Engineer: The target is an AP2-like integrase N-terminal domain-containing protein from Bacillus, possibly just one domain of it: MKKRTKYDDVYIDDNGVIFYQIECQSEGKRIRKKCKVGSDGKPFLSAFEAHKEVTRLKRELNQRRSNDHL

The starting binder is a nanobody of 120 residues: QVQLQESGGGLVQAGGSLRLSCAASGSTSSISAEDWDRQAPGKQRELVATINSKGTTEYADSVKGRFTISRDNAKNTVYLQMNSLKPEDTAVYYCNAEVEQSRYQYISYWGQGTQVTVSS

This is the structural model for those sequences.
């Protein structure tokens, strides 16, 4: 069972792994993207780091409007 | 590249049972977890039950002891057995499949949903 953090879209799983999770549209379909690593491929060291990453991703997805890389 | 089809919804009296099915097709070998979510009118969608690739299950507190999620890997089908149904369980139920797209990155898809209506 995942635990919420104080940051929206950022959670901790039962193994203590921090991840972010967002919902968006891709090719007209509702999807959810979950990621346990940052853009450097490394696990998040804190919920704040995951928060920064998901905030950046939301900005990129909004700019694209197509969500092509999801 | 996974398609989901829910079935098994309907109208049932309080105290009754239903079994929902979610058949997955396409690239199903990459599925890491499956969920059942539900959404009642005027309410937010909520997680009901989840099962991961190892068979570990988790349930919302409101359904524990009444609902059981299971998976038949040979049929690529996930089930939600719903017992002791209450009017509060009335909702559209959605199947969700989480697919590992690359290491540690996942995308989930929902099906169209199936209506469950529990009359008093």
């Amino acid at each position: 069972m995942k635990k919420r953090t104080k940051y929206d879209d950022v959670y901790i799983d039962d193994n203590g792994v921090i991840f972010y999770q967002i919902e968006c549209q891709s090719e007209g379909k509702r999807i959810r993207k979950k990621c346990k690593v940052g853009s450097d491929g490394k696990p998040f060291l804190s919920a704040f780091e995951a928060h920064k990453e998901v905030t950046r991703l939301k900005r990129e997805l909004n700019q694209r409007r197509s969500n092509d890389h999801l | 590249q996974v398609q989901l089809q829910e079935s098994g919804g309907g109208l049932v009296q309080a105290g009754g049972s239903l079994r929902l099915s979610c058949a997955a097709s396409g690239s199903t070998s990459s599925i890491s977890a499956e969920d059942w979510d539900r959404q009642a009118p005027g309410k937010q969608r909520e997680l009901v039950a989840t099962i991961n690739s190892k068979g570990t299950t988790e349930y919302a507190d409101s359904v524990k002891g009444r609902f059981t999620i299971s998976r038949d890997n040979a049929k690529n089908t996930v089930y939600l057995q719903m017992n002791s149904l209450k009017p509060e369980d009335t909702a559209v139920y959605y199947c969700n499949a989480e697919v590992e797209q690359s290491r540690y990155q996942y995308i989930s898809y929902w099906g169209q949903g199936t209506q469950v209506t529990v009359s008093s």

Where does it sit?

Analyst: Along the target strand running from Arg30 to Cys35 and the loop residues Lys36 and Val37, with Glu23, Met1 and Asp14 also at the site. The binder's CDR3 pairs with this positively charged stretch, backbone to backbone. Numbering is sequential along each chain, without an antibody scheme. All structures and outcomes here are computed predictions, untested by experiment.

Engineer: Would p.Gln105Ile, in CDR3, make the binder better?

Analyst: Probably, yes, and it becomes the parent sequence. Glutamine and isoleucine both rest against target Cys35, so the partner is unchanged. A hydrocarbon side chain plausibly suits that rather nonpolar neighbor better than an amide does.

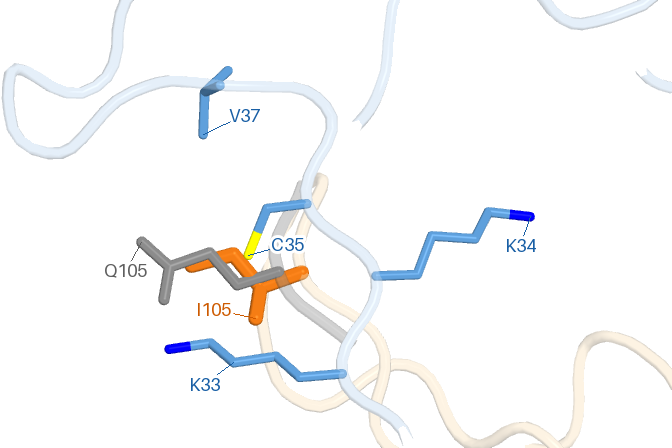
Close-up of p.Gln105Ile near target Cys35 and Val37, with the old side chain gray, the new one orange and target residues blue. Here and below, any dashes link polar atoms that lie close in one sampled model; the text goes by what most predictions agree on, which may be fewer bonds.

Engineer: Is p.Tyr104Gly, next door, predicted to be the better binder?

Analyst: Yes, predicted better, so it is carried forward. Glycine gives up tyrosine's packing against target Lys36 and Val37 but retains the backbone hydrogen bond to Lys36. Binder Ile105 now reaches target Val37, suggesting that removing the ring lets it settle in.

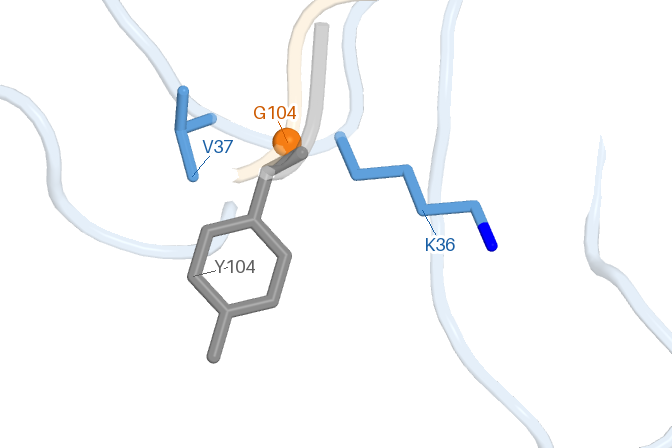
Close-up of p.Tyr104Gly with target Lys36 and Val37.

Engineer: Is p.Ile107Arg, also in CDR3, stronger or weaker than the parent sequence?

Analyst: Much weaker, by prediction. Isoleucine lies against target Ile31 and Lys33, whereas the arginine variant cannot be placed with confidence. It probably sacrifices a hydrophobic fit while bringing positive charge to an already positive strand.

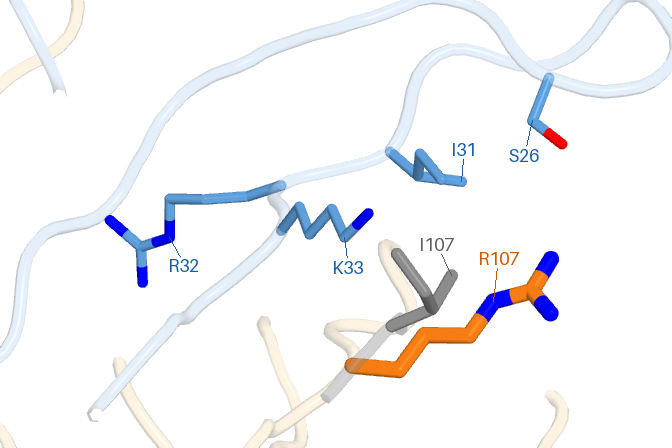
Close-up of p.Ile107Arg with target Ile31, Arg32 and Lys33.

Engineer: Would p.Arg103Thr/p.Tyr106Val improve CDR3?

Analyst: Probably not; it looks far worse, with no reliable binding arrangement. In the parent sequence, Arg103 only grazes target Val37, while Tyr106 makes a backbone hydrogen bond to target Lys34 and lies against Lys34 and Lys36. Losing a ring that covers those lysines' hydrocarbon stems could be costly, but the replacements cannot be separated.

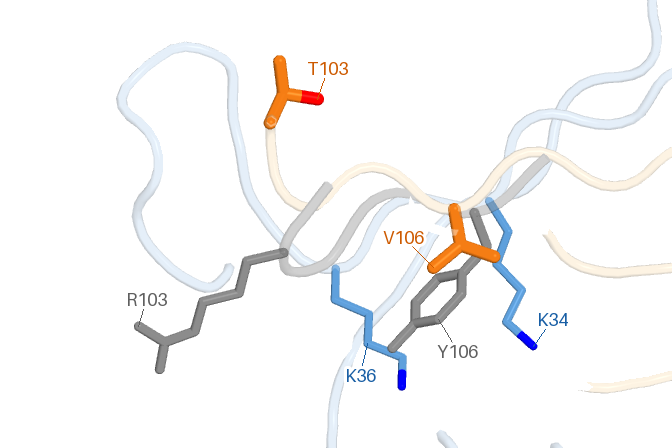
Close-up of p.Arg103Thr/p.Tyr106Val with target Lys34 and Lys36.

Engineer: Is p.Thr28Ile/p.Ser108Arg, spanning CDR1 and CDR3, predicted to be better?

Analyst: Yes, predicted better, and both join the parent sequence. Binder position 28 makes no lasting contact either way. Arg108 keeps serine's backbone hydrogen bond to target Arg32 and adds packing against it, despite their like charges. Meanwhile, binder Arg45 loses its salt bridge to target Glu23, and binder Trp110 its packing there. These mixed changes do not clearly explain the gain.

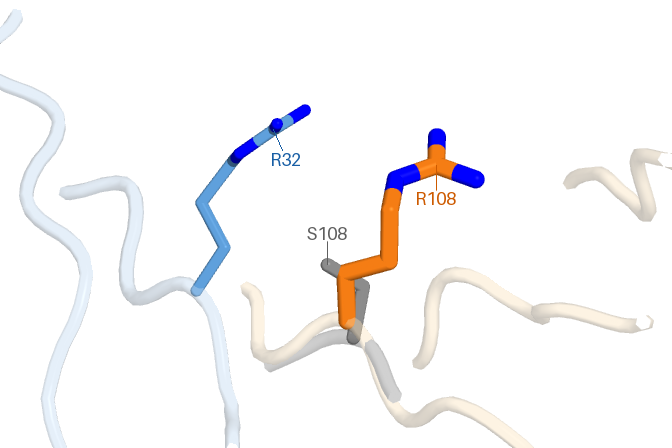
Close-up of p.Ser108Arg with target Arg32.

Engineer: Which better describes p.Ile28Thr/p.Ile105Gln, stronger or weaker?

Analyst: A weaker binder, as modelled. Binder position 28 still has no steady partner, while Gln105 keeps target Cys35 but loses Val37. That fits the earlier preference for isoleucine at 105, though the other reversion may contribute.

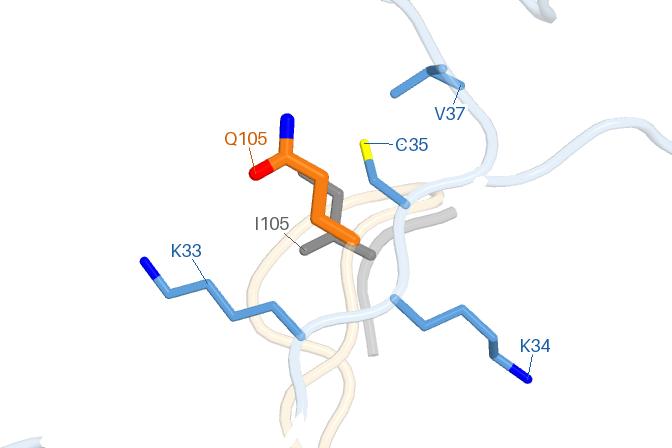
Close-up of p.Ile105Gln with target Cys35 and Val37.

Engineer: Would p.Arg103Lys/p.Ile105Thr make the binder better?

Analyst: Probably not; it looks far worse, and its position on the target is uncertain. Lysine preserves the charge of a residue that hardly meets target Val37. Threonine puts a smaller, polar group where isoleucine covers target Cys35 and Val37. That seems the likelier cause, although both variants changing binder Arg103 fare badly.

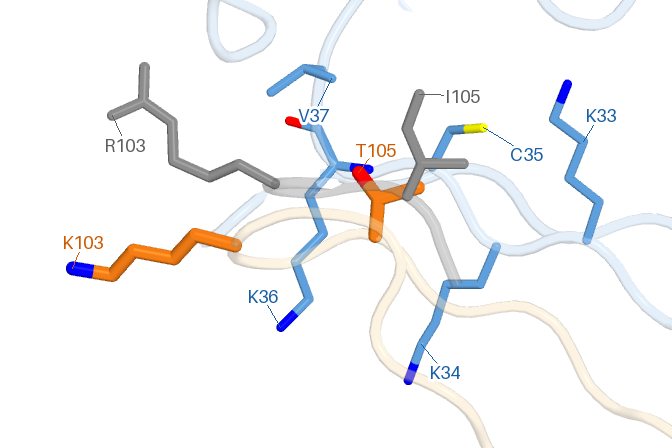
Close-up of p.Arg103Lys/p.Ile105Thr laid onto the parent sequence's pose, with target Cys35, Lys36 and Val37.

Engineer: Is p.Asp35Glu, in CDR1, predicted to be the better binder?

Analyst: No, predicted comparable, so aspartate stays. Binder Asp35 forms a salt bridge with target Arg32 in the starting design but has no steady contact in this parent sequence. The longer glutamate finds none either.

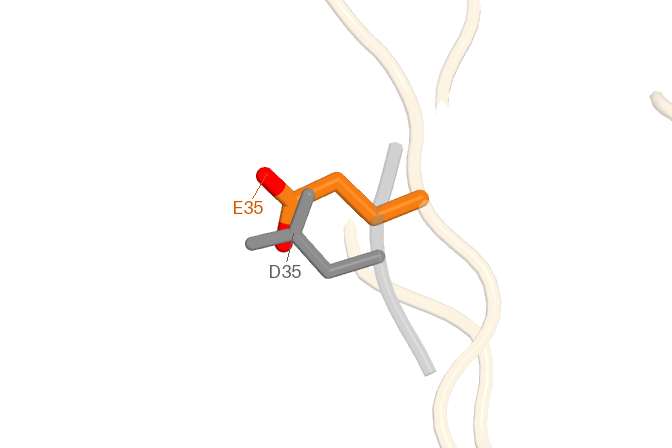
Close-up of p.Asp35Glu, with no target residue near enough to be drawn.

Engineer: Is p.Gly104Trp/p.Arg108Asp stronger or weaker than the parent sequence?

Analyst: Far weaker, according to the prediction, despite attractive contacts. Both backbone hydrogen bonds survive. Asp108 exchanges a like-charge encounter for salt bridges with target Arg32 and Lys34, and Trp104 leans on target Lys36 and Val37. However, binder Ile105 loses Val37, so a ring at 104 may again be displacing it. Whichever replacement is responsible, added contacts do not guarantee improvement.

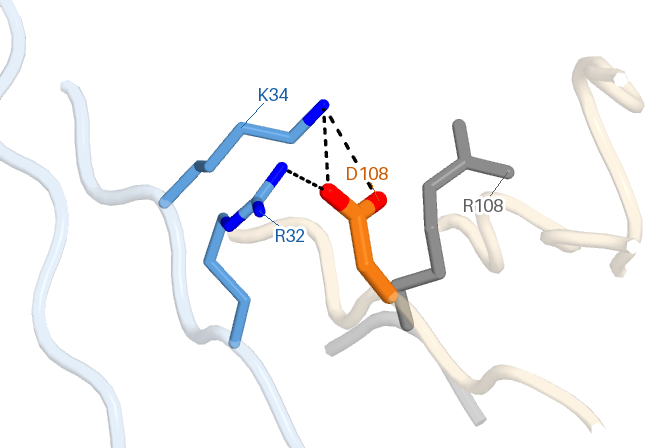
Close-up of p.Arg108Asp with target Arg32 and Lys34.

Engineer: Would p.Gly104Glu/p.Tyr109Trp, both in CDR3, help?

Analyst: Probably not; it looks far worse and yields no trustworthy complex. In the parent sequence, Gly104 bonds to the backbone of target Lys36, and Tyr109 rests on target Ile31. Both replacements add bulk, and either might disturb the pairing.

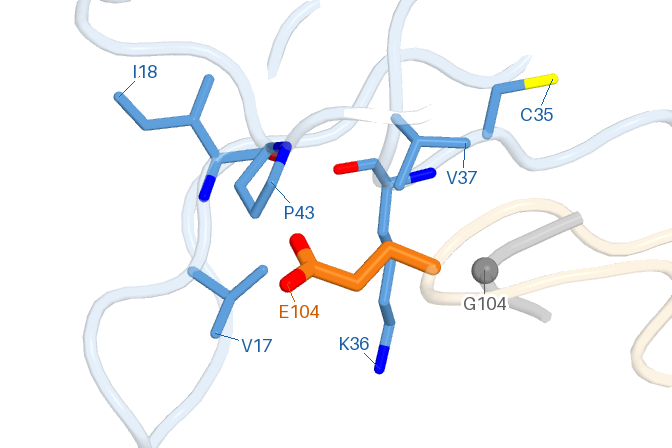
Close-up of p.Gly104Glu laid onto the parent sequence's pose, with target Cys35, Lys36 and Val37.

Engineer: Is p.Gly104Asn/p.Arg108Glu predicted to be better?

Analyst: No, predicted far worse, with no dependable placement. The original residues hold target Lys36 and Arg32 through backbone hydrogen bonds. An acid near Arg32 sounds complementary, yet it does not rescue this variant. Glycine's small size or flexibility may matter at 104, but both acids at 108 come with a change at 104, so the blame stays unresolved.

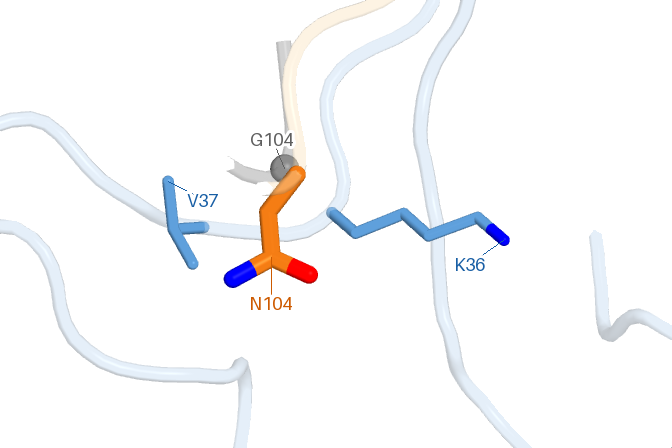
Close-up of p.Gly104Asn with target Lys36 and Val37.

Engineer: Which describes p.Glu58Asp, in CDR2, stronger or weaker?

Analyst: Neither; it is predicted to bind about equally and is not kept. Binder Glu58 touches target Met1 in the starting design, but here neither acid has a consistent partner, so shortening it plausibly matters little.

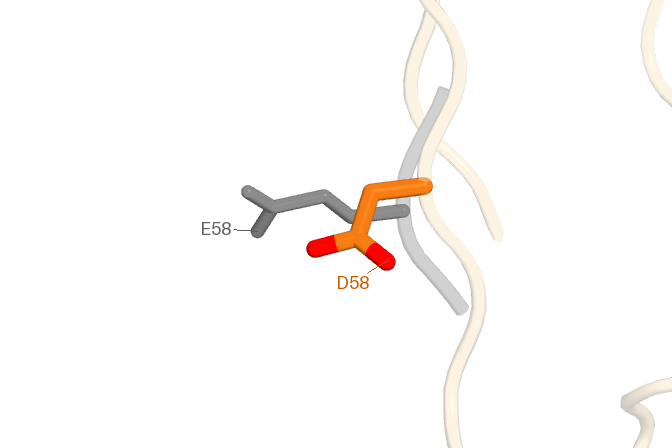
Close-up of p.Glu58Asp, with no target residue close enough to appear.

Engineer: Would p.Ile105Gln/p.Arg108Tyr make the binder better?

Analyst: Probably not; it looks far worse, and no convincing pose emerges. It removes the isoleucine covering target Cys35 and Val37 and swaps the arginine beside target Arg32 for a rigid ring. Gln105 is already disfavored, but earlier designs containing it still find the site, so tyrosine may add to the damage.

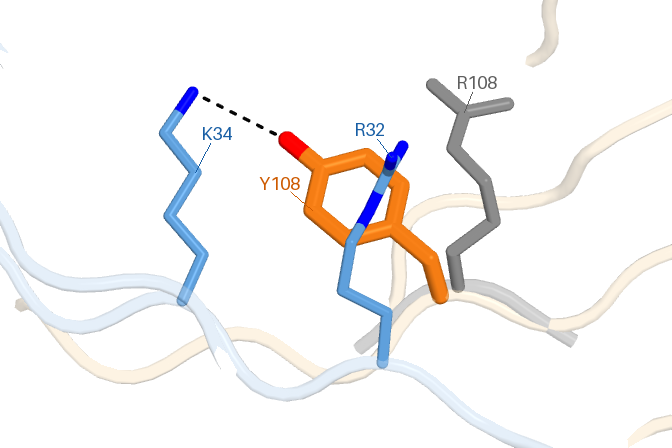
Close-up of p.Arg108Tyr with target Arg32 and Lys34.

Engineer: Is p.Tyr109His predicted to be the better binder?

Analyst: No, predicted worse. Tyrosine sits against target Ile31, which histidine scarcely reaches. The smaller, more polar ring probably covers that hydrophobic side chain less well.

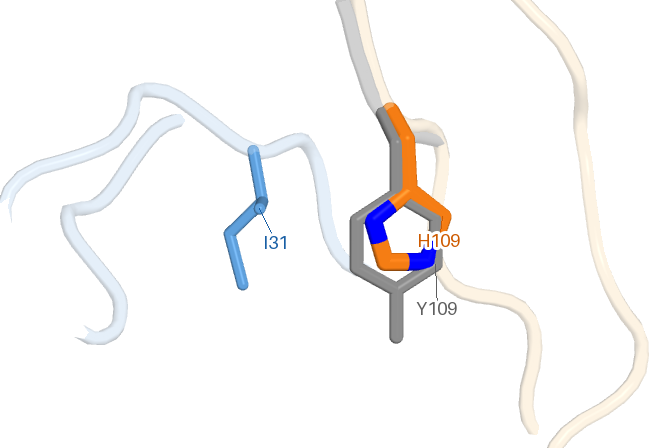
Close-up of p.Tyr109His with target Ile31.

Engineer: Is p.Glu58Asp/p.Arg108Gly stronger or weaker than the parent sequence?

Analyst: A stronger binder, by prediction, and both replacements are carried forward. Gly108 keeps the backbone hydrogen bond to target Arg32, shedding arginine's packing and like charge. Binder Asp35 and framework Asp37 now form salt bridges with that target arginine. Binder Asp58 hydrogen-bonds to the backbone of target Met1 and packs against that residue, as does framework Leu47, though Asp58 also lies near the like-charged target Asp14.

Since p.Glu58Asp alone changes little, glycine probably drives the gain by clearing the way to target Arg32, although the two may cooperate.

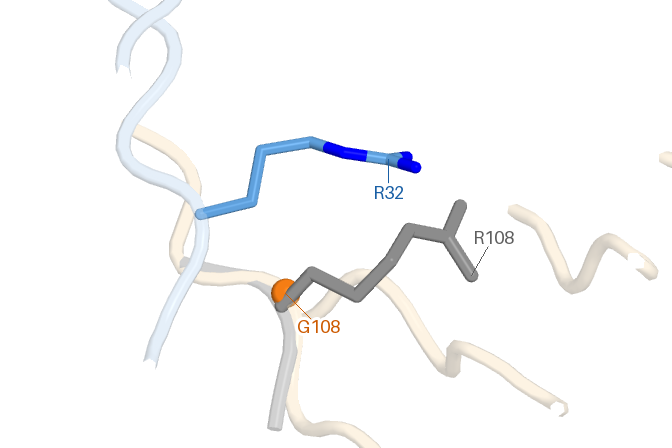
Close-up of p.Arg108Gly with target Arg32.

Engineer: Would p.Asp58Gln improve the binder?

Analyst: Probably not; it looks unchanged, so Asp58 remains. Glutamine preserves the hydrogen bond and packing with target Met1 and removes the like charge near target Asp14. That repulsion apparently costs little.

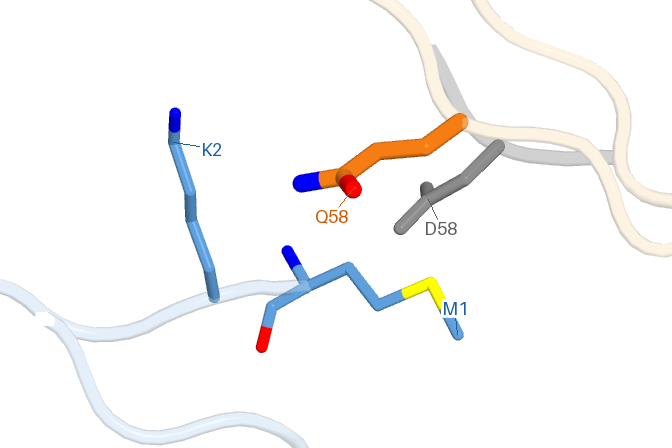
Close-up of p.Asp58Gln with target Met1 and Lys2.

Engineer: Is p.Asp35Asn/p.Ile107Leu predicted to be better?

Analyst: No, predicted worse. Neutral Asn35 loses the salt bridge to target Arg32. Leu107 still meets target Ile31 and Lys33, but binder Trp110 loses its packing against target Glu23, Arg30 and Ile31. The missing charge, leucine's different branching or both could loosen this end of the interface.

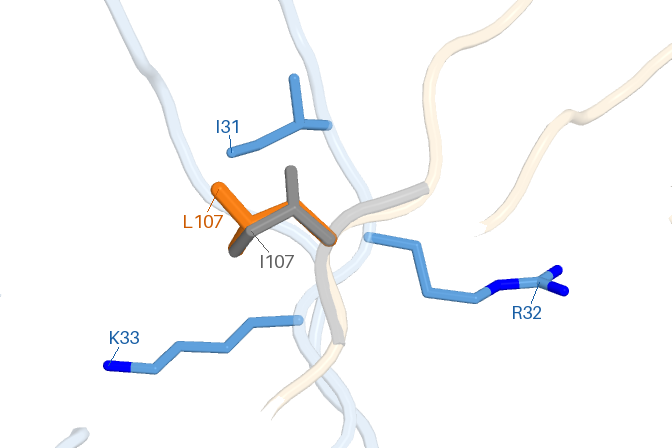
Close-up of p.Ile107Leu with target Ile31, Arg32 and Lys33.

Engineer: Which design comes out best overall?

Analyst: The one carrying p.Thr28Ile/p.Glu58Asp/p.Tyr104Gly/p.Gln105Ile/p.Ser108Gly. It is predicted to be far better than the start, with a confidently modelled interface.

Its sequence is: QVQLQESGGGLVQAGGSLRLSCAASGSISSISAEDWDRQAPGKQRELVATINSKGTTDYADSVKGRFTISRDNAKNTVYLQMNSLKPEDTAVYYCNAEVEQSRGIYIGYWGQGTQVTVSS

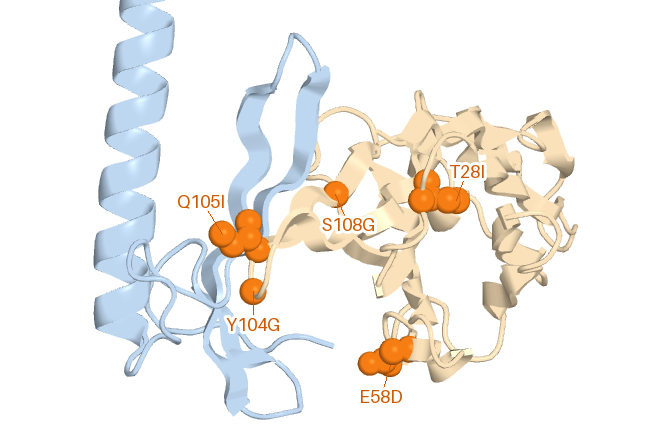
The whole final complex, with the target pale blue, the binder pale orange and side chains that differ from the start as orange spheres.

Engineer: What does this target want from a binder?

Analyst: The predictions favor a CDR3 that runs alongside the target strand, with binder positions 104, 106 and 108 making backbone hydrogen bonds to target Lys36, Lys34 and Arg32, respectively. Glycine does best among the residues tried at 104 and 108, apparently by leaving room for other side chains.

Around that pairing, they favor nonpolar and aromatic cover: binder Ile105 on target Cys35 and Val37, Tyr106 on Lys34 and Lys36, Ile107 on Ile31 and Lys33, and Tyr109 on Ile31. Framework Trp110 covers target Glu23 and Arg30 through Arg32.

The favored design supplies negative charge from outside the paired stretch, with binder Asp35 and Asp37 meeting target Arg32, and binder Glu98 meeting target Lys34. Binder position 58, beside target Met1, accepts an acid or an amide, and Ile28 has no demonstrated role.

The predictions argue against bulk at binder position 104, polar residues at 105, arginine at 107 and histidine at 109. Acids at 108 and the loss of Arg103, Tyr106 or the charge on Asp35 also call for caution, though those replacements appear only in combination with others.